Student: The target is a four helix bundle protein from Gammaproteobacteria, possibly just one domain of it: MKSTFKHPKIYADLLMLYRIYWHVHKHLPKPFRFTTGERVLLELTGCVRYVVLANGIDKQSDAERVKAACYLRDARASLSVIRGLLTIGWGMSFISHGALMQLTESLDGIEKQATRWQQWFEGLRVNSSVSDG

The starting minibinder is: SSKAEKKKRILDRLAKRFSAAGDEEGLRLVDRLFEVVDDADADEDDIFDAMMELRKIISAAGDSEGARDLDELFDLFFNEAD

Predicted structure:
Amino acid sequence: MKSTFKHPKIYADLLMLYRIYWHVHKHLPKPFRFTTGERVLLELTGCVRYVVLANGIDKQSDAERVKAACYLRDARASLSVIRGLLTIGWGMSFISHGALMQLTESLDGIEKQATRWQQWFEGLRVNSSVSDG
Amino acid sequence: SSKAEKKKRILDRLAKRFSAAGDEEGLRLVDRLFEVVDDADADEDDIFDAMMELRKIISAAGDSEGARDLDELFDLFFNEAD
Repeated sequence: MKSTFKHPKIYADLLMLYRIYWHVHKHLPKPFRFTTGERVLLELTGCVRYVVLANGIDKQSDAERVKAACYLRDARASLSVIRGLLTIGWGMSFISHGALMQLTESLDGIEKQATRWQQWFEGLRVNSSVSDG
Repeated sequence: SSKAEKKKRILDRLAKRFSAAGDEEGLRLVDRLFEVVDDADADEDDIFDAMMELRKIISAAGDSEGARDLDELFDLFFNEAD
């Protein structure tokens, strides 16, 4: 029987970002790879964790929607850290202009998805307090 | 496609409720989303803005079933990979 479990689009995009970064990572000089490069990998897997947790909440629970919004906020923070670390690598000439552009394009797309998803759970533009009362 | 059909069913339900309530703004937003259910080139920001406006209307009406419909519609437009 085919599994009914489906990863959200953002998860698939994070896996692709991981693959793109891995090819860059393996070519980084060791002192940078084992410090800054390892931090990028840590932040990437953290983003995956946050997206998986957000996807698994009970959407009928207001408390769980708040948790999911927090997970997505944290995912966005990790994406910002990754962007900063990659920019350092580019500034030191360890990451090429082309690689940085490819990574940045992927990051921008993921960040936009996480932002929409967070805003959806927060009900921005409308009071996000419990309204079933 | 199957996603487009699901989107259309949800939009039709919302349109019926807005029509019964005489909610012209809700109907206008639903019509905008109907135009793009199959459109891969549609501006996702425009779709999201329309969805957020619908959420305001549904929330103000206290429409719990509409809120669940919008959650499903959001997933179909933005979260489902296939």

Tutor: All the structures and outcomes we discuss are computed predictions, unverified by measurement.

Student: Which direction does predicted affinity move with the binder's Glu80 to Tyr?

Tutor: Nowhere much, so the starting design remains our reference. Glu80, in a loop, has no steady target contact. Tyrosine rests against the target's Lys6, but the binder's own Lys6 also comes near that positive charge, perhaps offsetting any gain.

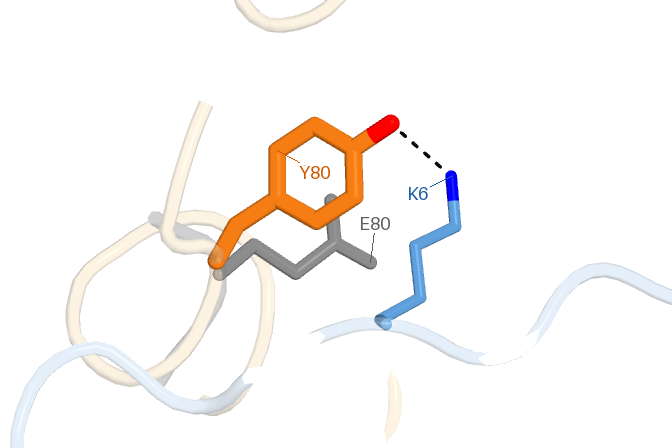
Glu80 to Tyr beside the target's Lys6, with the old side chain gray, the new one orange and target residues blue. Here and below, any dashes link polar atoms that lie close in one sampled model; the description keeps to bonds found in a majority of the models.

Student: Does the Phe74 to Met variant show enhanced affinity over the reference?

Tutor: No, it is predicted to be diminished. From the binder's fourth helix, Phe74 lies against the target's Arg116, Trp117 and Trp120. Methionine loses Trp117, and a flexible chain probably fits this site less well than a flat phenyl ring.

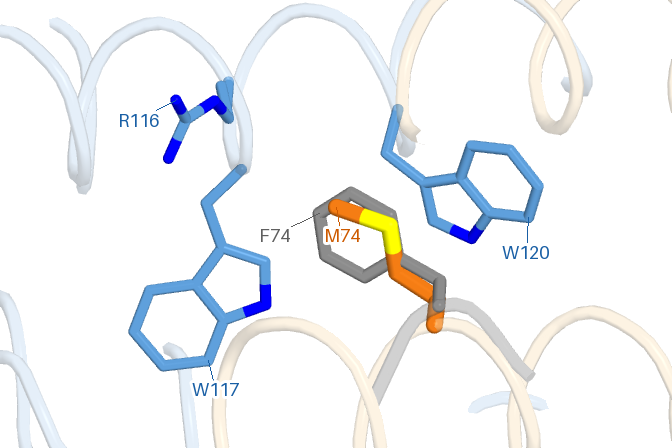
Phe74 to Met, with the target's Arg116, Trp117 and Trp120.

Student: Would Ala81 to Tyr help or hurt the interaction?

Tutor: Neither, really, in the prediction. This loop alanine only grazes the target's His7 and Lys9. Tyrosine settles against the target's Lys9 and Ala12, but extra contact so near the binder's end seems to count for little.

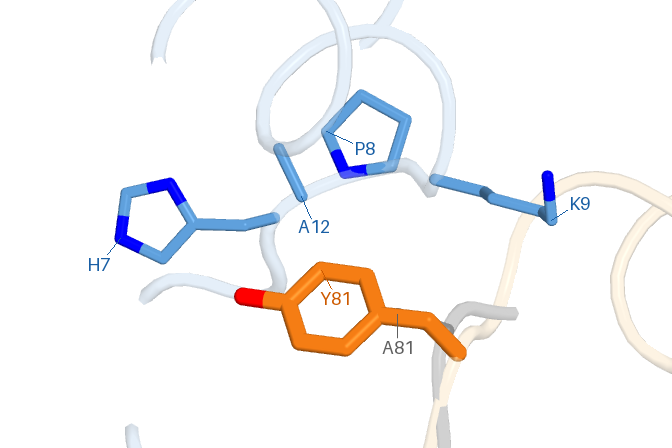
Ala81 to Tyr, with the target's His7, Pro8, Lys9 and Ala12.

Student: Which way does affinity go with Met52 to Arg?

Tutor: It is expected to stay about level. Met52, in the third helix, leans on the target's Trp120, whereas arginine only brushes that ring and nearby Gln119. The binder's Phe48 gains contact with Trp120, which may compensate.

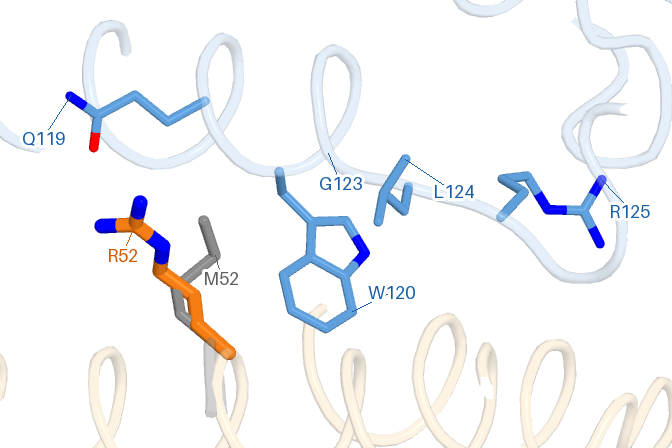
Met52 to Arg near the target's Gln119 and Trp120.

Student: Does combining Leu70 to Phe, Phe74 to Arg and Ala81 to Lys enhance affinity?

Tutor: No, predicted affinity is greatly diminished, and the model finds no reliable binding arrangement. Leu70 and Phe74 both ordinarily touch the target's Trp120. Crowding that ring or placing a positive charge beside the target's Arg116 could be costly, but this variant cannot separate the causes.

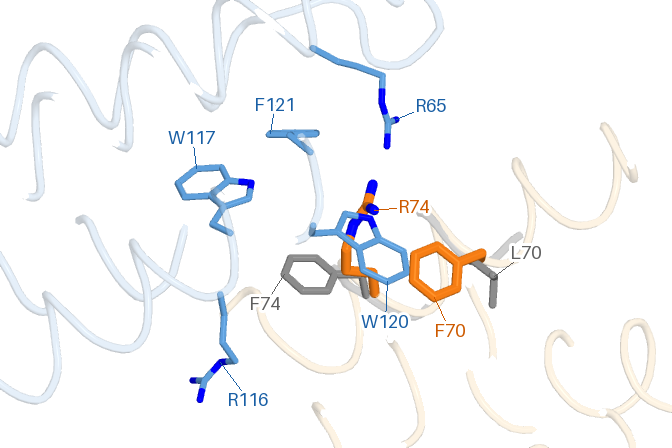
Phe74 to Arg and Leu70 to Phe, overlaid on the reference pose near the target's Arg116, Trp117 and Trp120.

Student: Would Lys56 to Leu, Phe74 to Leu and Phe78 to Tyr together help or hurt?

Tutor: They are predicted to hurt badly, leaving the binder's placement uncertain. Lys56 has no lasting target contact, while both phenylalanines lie against the target's Arg116. I suspect the changes to those rings, though neither is isolated here.

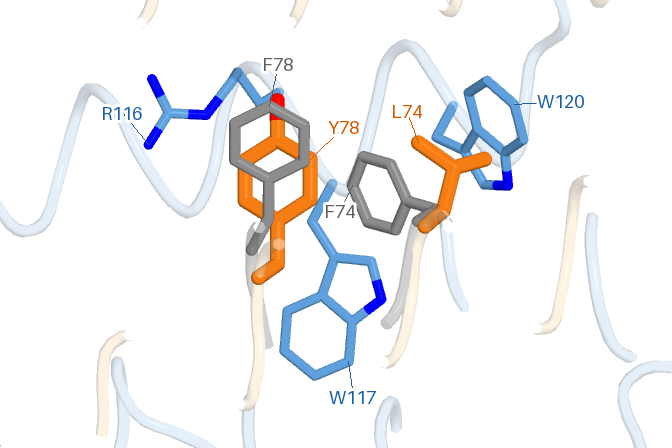
Phe78 to Tyr and Phe74 to Leu, overlaid on the reference pose with the target's Arg116, Trp117 and Trp120.

Student: Which direction does affinity move with Phe48 to Asp?

Tutor: Upward, by prediction, and this variant becomes the reference. Phe48, in the third helix, rests against the target's Arg116. Aspartate keeps that contact and adds a salt bridge, which plausibly suits the positive side chain better.

The binder also shifts. Its Ala67 meets the target's Leu124, and its Arg68 leaves the target's Gln60 to hydrogen bond with the backbone of Val126. Meanwhile the binder's Met52 loses the target's Trp120, so the gain may reflect more than the salt bridge.

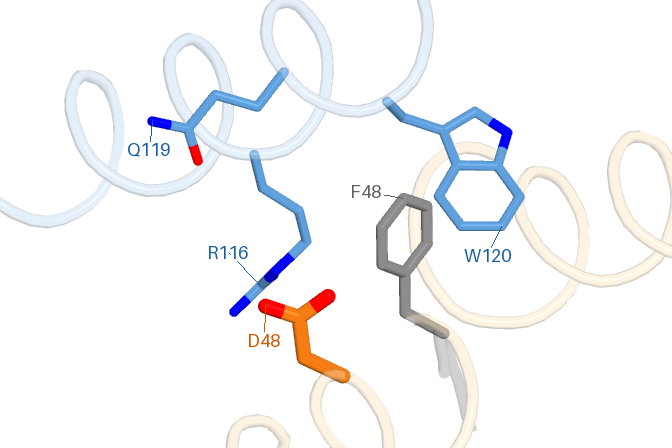
Phe48 to Asp, with the target's Arg116, Gln119 and Trp120.

Student: Is affinity enhanced over this reference by Glu44 to Asp, Ser64 to Glu and Leu70 to Tyr?

Tutor: No, the model has it sharply diminished, with no dependable pose. In the reference, Glu44 pairs with the target's Arg116, Ser64 skims its Val126 and Asn127, and Leu70 touches its Trp120. A shorter acid or a bulkier neighbour for Trp120 might each disturb the fit.

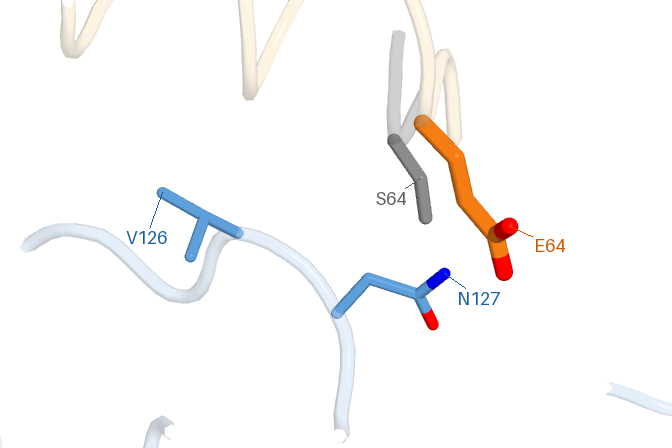
Ser64 to Glu, overlaid on the reference pose beside the target's Val126 and Asn127.

Student: Would Ala67 to Ser, Asp71 to Leu and Phe78 to Lys help or hurt?

Tutor: Hurt, and heavily, in the prediction. Asp71 forms a salt bridge with the target's Arg65 and a hydrogen bond with its Trp120, and leucine's side chain can supply neither. Ser67 keeps the target's Val126 but loses Leu124, while Lys78 leaves the target's Arg116 for Trp117 and the Lys9 backbone. The binder shifts and its Glu44 salt bridge breaks too, so no single substitution can take the blame.

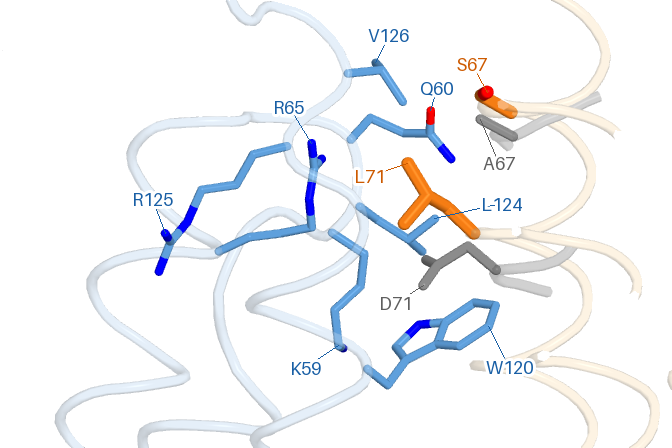
Asp71 to Leu and Ala67 to Ser, with target residues including Arg65, Trp120, Leu124 and Val126.

Student: Where does affinity go with Met51 to Ile?

Tutor: Steeply downward, the model suggests. Both side chains touch the target's Trp120 from the third helix, but isoleucine branches close to the backbone and may seat the ring differently. Consistent with that, neighbouring contacts rearrange: the binder's Ala67 loses the target's Leu124, and its Arg55 approaches the target's similarly charged Arg65.

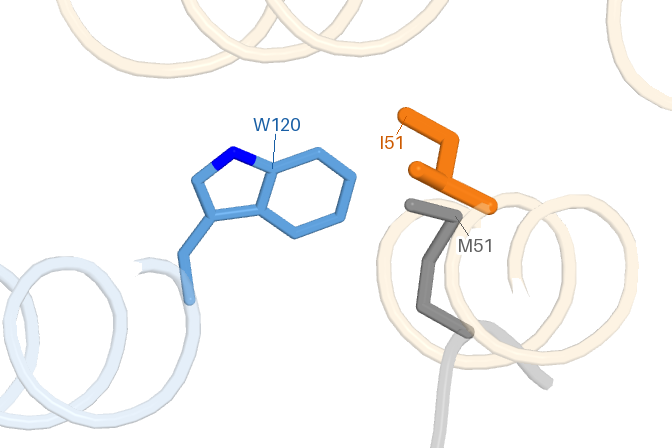
Met51 to Ile against the target's Trp120.

Student: Does the Phe74 to Tyr variant show enhanced affinity?

Tutor: No, computed affinity is much diminished. Tyrosine still touches the target's Arg116, Trp117 and Trp120, and even adds a hydrogen bond to the Trp117 backbone. Elsewhere, the binder's Arg68 loses its bond to the target's Val126. These contacts hardly explain so large a drop. Given the methionine result, the site may be closely matched to a plain phenyl ring.

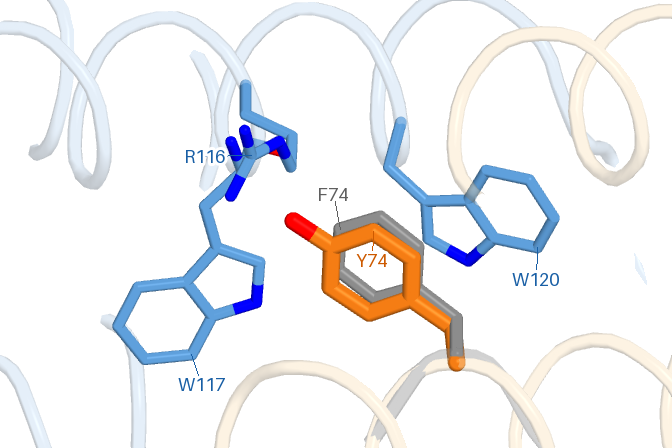
Phe74 to Tyr, with the target's Arg116, Trp117 and Trp120.

Student: Would Arg68 to Leu, Leu70 to Lys and Asn79 to Asp help or hurt?

Tutor: They are expected to hurt severely, and no convincing complex emerges. Leucine cannot make Arg68's side-chain hydrogen bond to the target's Val126. The other substitutions put charges where Leu70 meets the target's Trp120 and Asn79 meets its Trp117. Any of these could contribute.

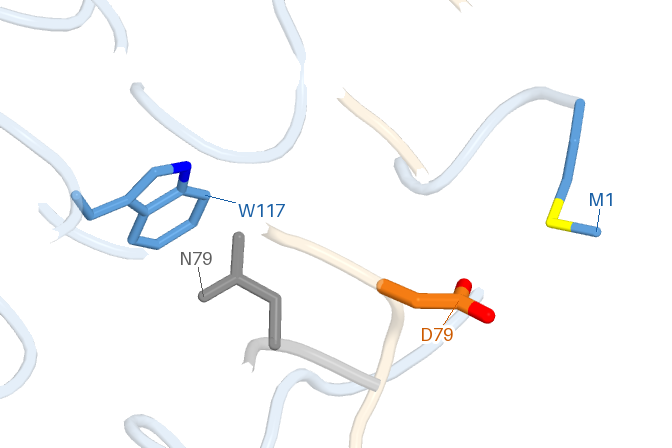
Asn79 to Asp, overlaid on the reference pose with the target's Met1 and Trp117.

Student: Which direction does affinity move with Phe78 to Tyr alone?

Tutor: Far downward, in the prediction. Either ring lies against the target's Arg116, but with tyrosine the binder's Asp48 no longer nestles against that arginine. The hydroxyl may disturb the arrangement around it, although the contact change is small for such a loss.

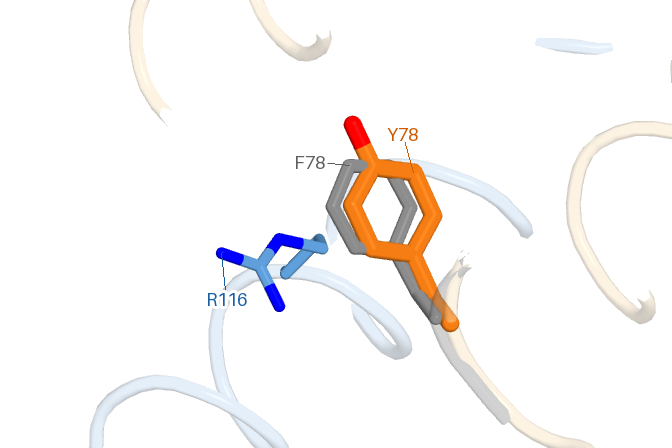
Phe78 to Tyr beside the target's Arg116.

Student: Does Glu44 to Asp alone enhance affinity?

Tutor: No, predicted affinity is strongly diminished. Glutamate reaches from the third helix to form a salt bridge with the target's Arg116. Aspartate has the same charge but is one carbon shorter and scarcely makes contact, so reach appears to matter.

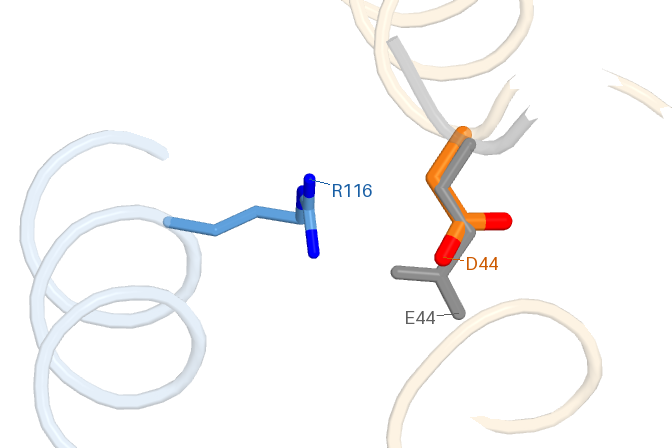
Glu44 to Asp beside the target's Arg116.

Student: Would Met51 to Ile, Arg68 to Asp and Asp71 to Glu help or hurt?

Tutor: The model says they hurt considerably. Asp68 trades the target's Val126 for a hydrogen bond with Gln60 and a salt bridge with Arg125. Glu71 keeps the bonds to the target's Arg65 and Trp120, but loses Leu124 and Val126. Ile51 still touches Trp120, and since it is so unfavorable alone, we learn little about the other two.

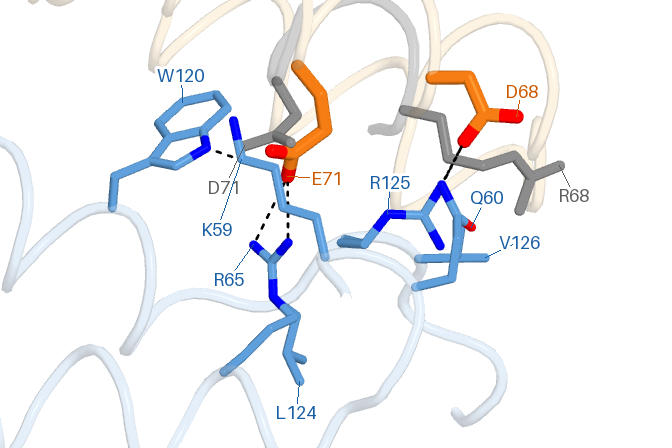
Asp71 to Glu and Arg68 to Asp, with target residues including Gln60, Arg65, Trp120 and Arg125.

Student: Which direction does affinity move with Arg55 to Gly, Ser64 to Arg and Asn79 to Leu?

Tutor: Upward, by prediction, so all three are kept. Glycine gives up Arg55's hydrogen bond to the target's Gln119 backbone and its contacts with Trp120 and Gly123, barely reaching Leu124. Arg64, like the serine before it, only skims the target. Leu79 keeps the backbone hydrogen bond to the target's Lys9 and offers a hydrophobic surface to Trp117.

Elsewhere, the binder's Met52 regains the target's Trp120, its Ser59 bonds to the target's Arg125 backbone, and its Arg68 moves from the target's Val126 to Gln60. Removing a long side chain at 55 may make room, but the credit belongs to the group.

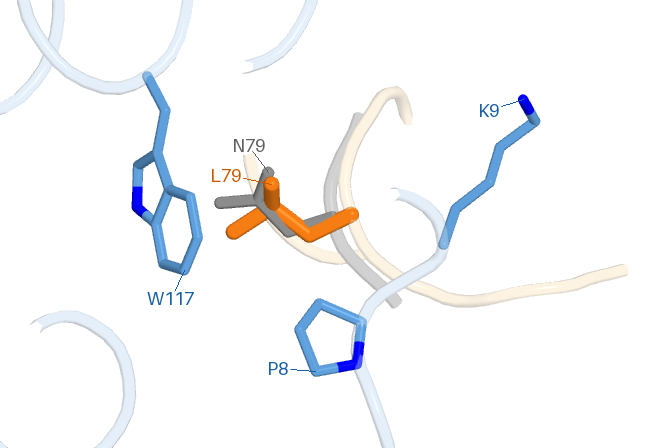
Asn79 to Leu, with the target's Pro8, Lys9 and Trp117.

Student: Which design comes out best overall?

Tutor: That last variant, which carries Phe48 to Asp, Arg55 to Gly, Ser64 to Arg and Asn79 to Leu. It is predicted to bind better than the start, with a confidently modelled interface: SSKAEKKKRILDRLAKRFSAAGDEEGLRLVDRLFEVVDDADADEDDIDDAMMELGKIISAAGDREGARDLDELFDLFFLEAD

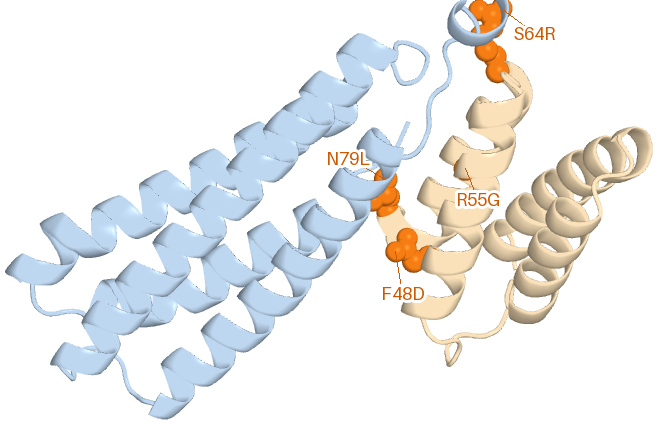
The final complex, with the target pale blue, the binder pale orange and side chains that differ from the start as orange spheres.

Student: So what does this target want from a binder?

Tutor: The predictions favor acids around the target's Arg116: a glutamate long enough to reach from binder position 44, and aspartate at 48. They favor plain phenyl rings at 74 and 78, with Phe74 spanning the target's Arg116, Trp117 and Trp120. Around that last tryptophan, they favor unbranched Met51.

Leu70 and Asp71 also meet the target's Trp120, and Asp71 pairs with its Arg65. Both look worth keeping, though they change only alongside other substitutions, a caveat that also covers Gly55, Arg64 and Leu79. The binder's Asp45 and Asp75 pair with the target's Lys112 and Lys59 respectively, but are never varied.

Position 52 tolerates arginine, and tyrosine at 80 or 81 brings no clear benefit. The predictions argue against seemingly conservative swaps in the core: shortening the acid at 44, branching at 51, methionine at 74, or adding a hydroxyl at 74 or 78.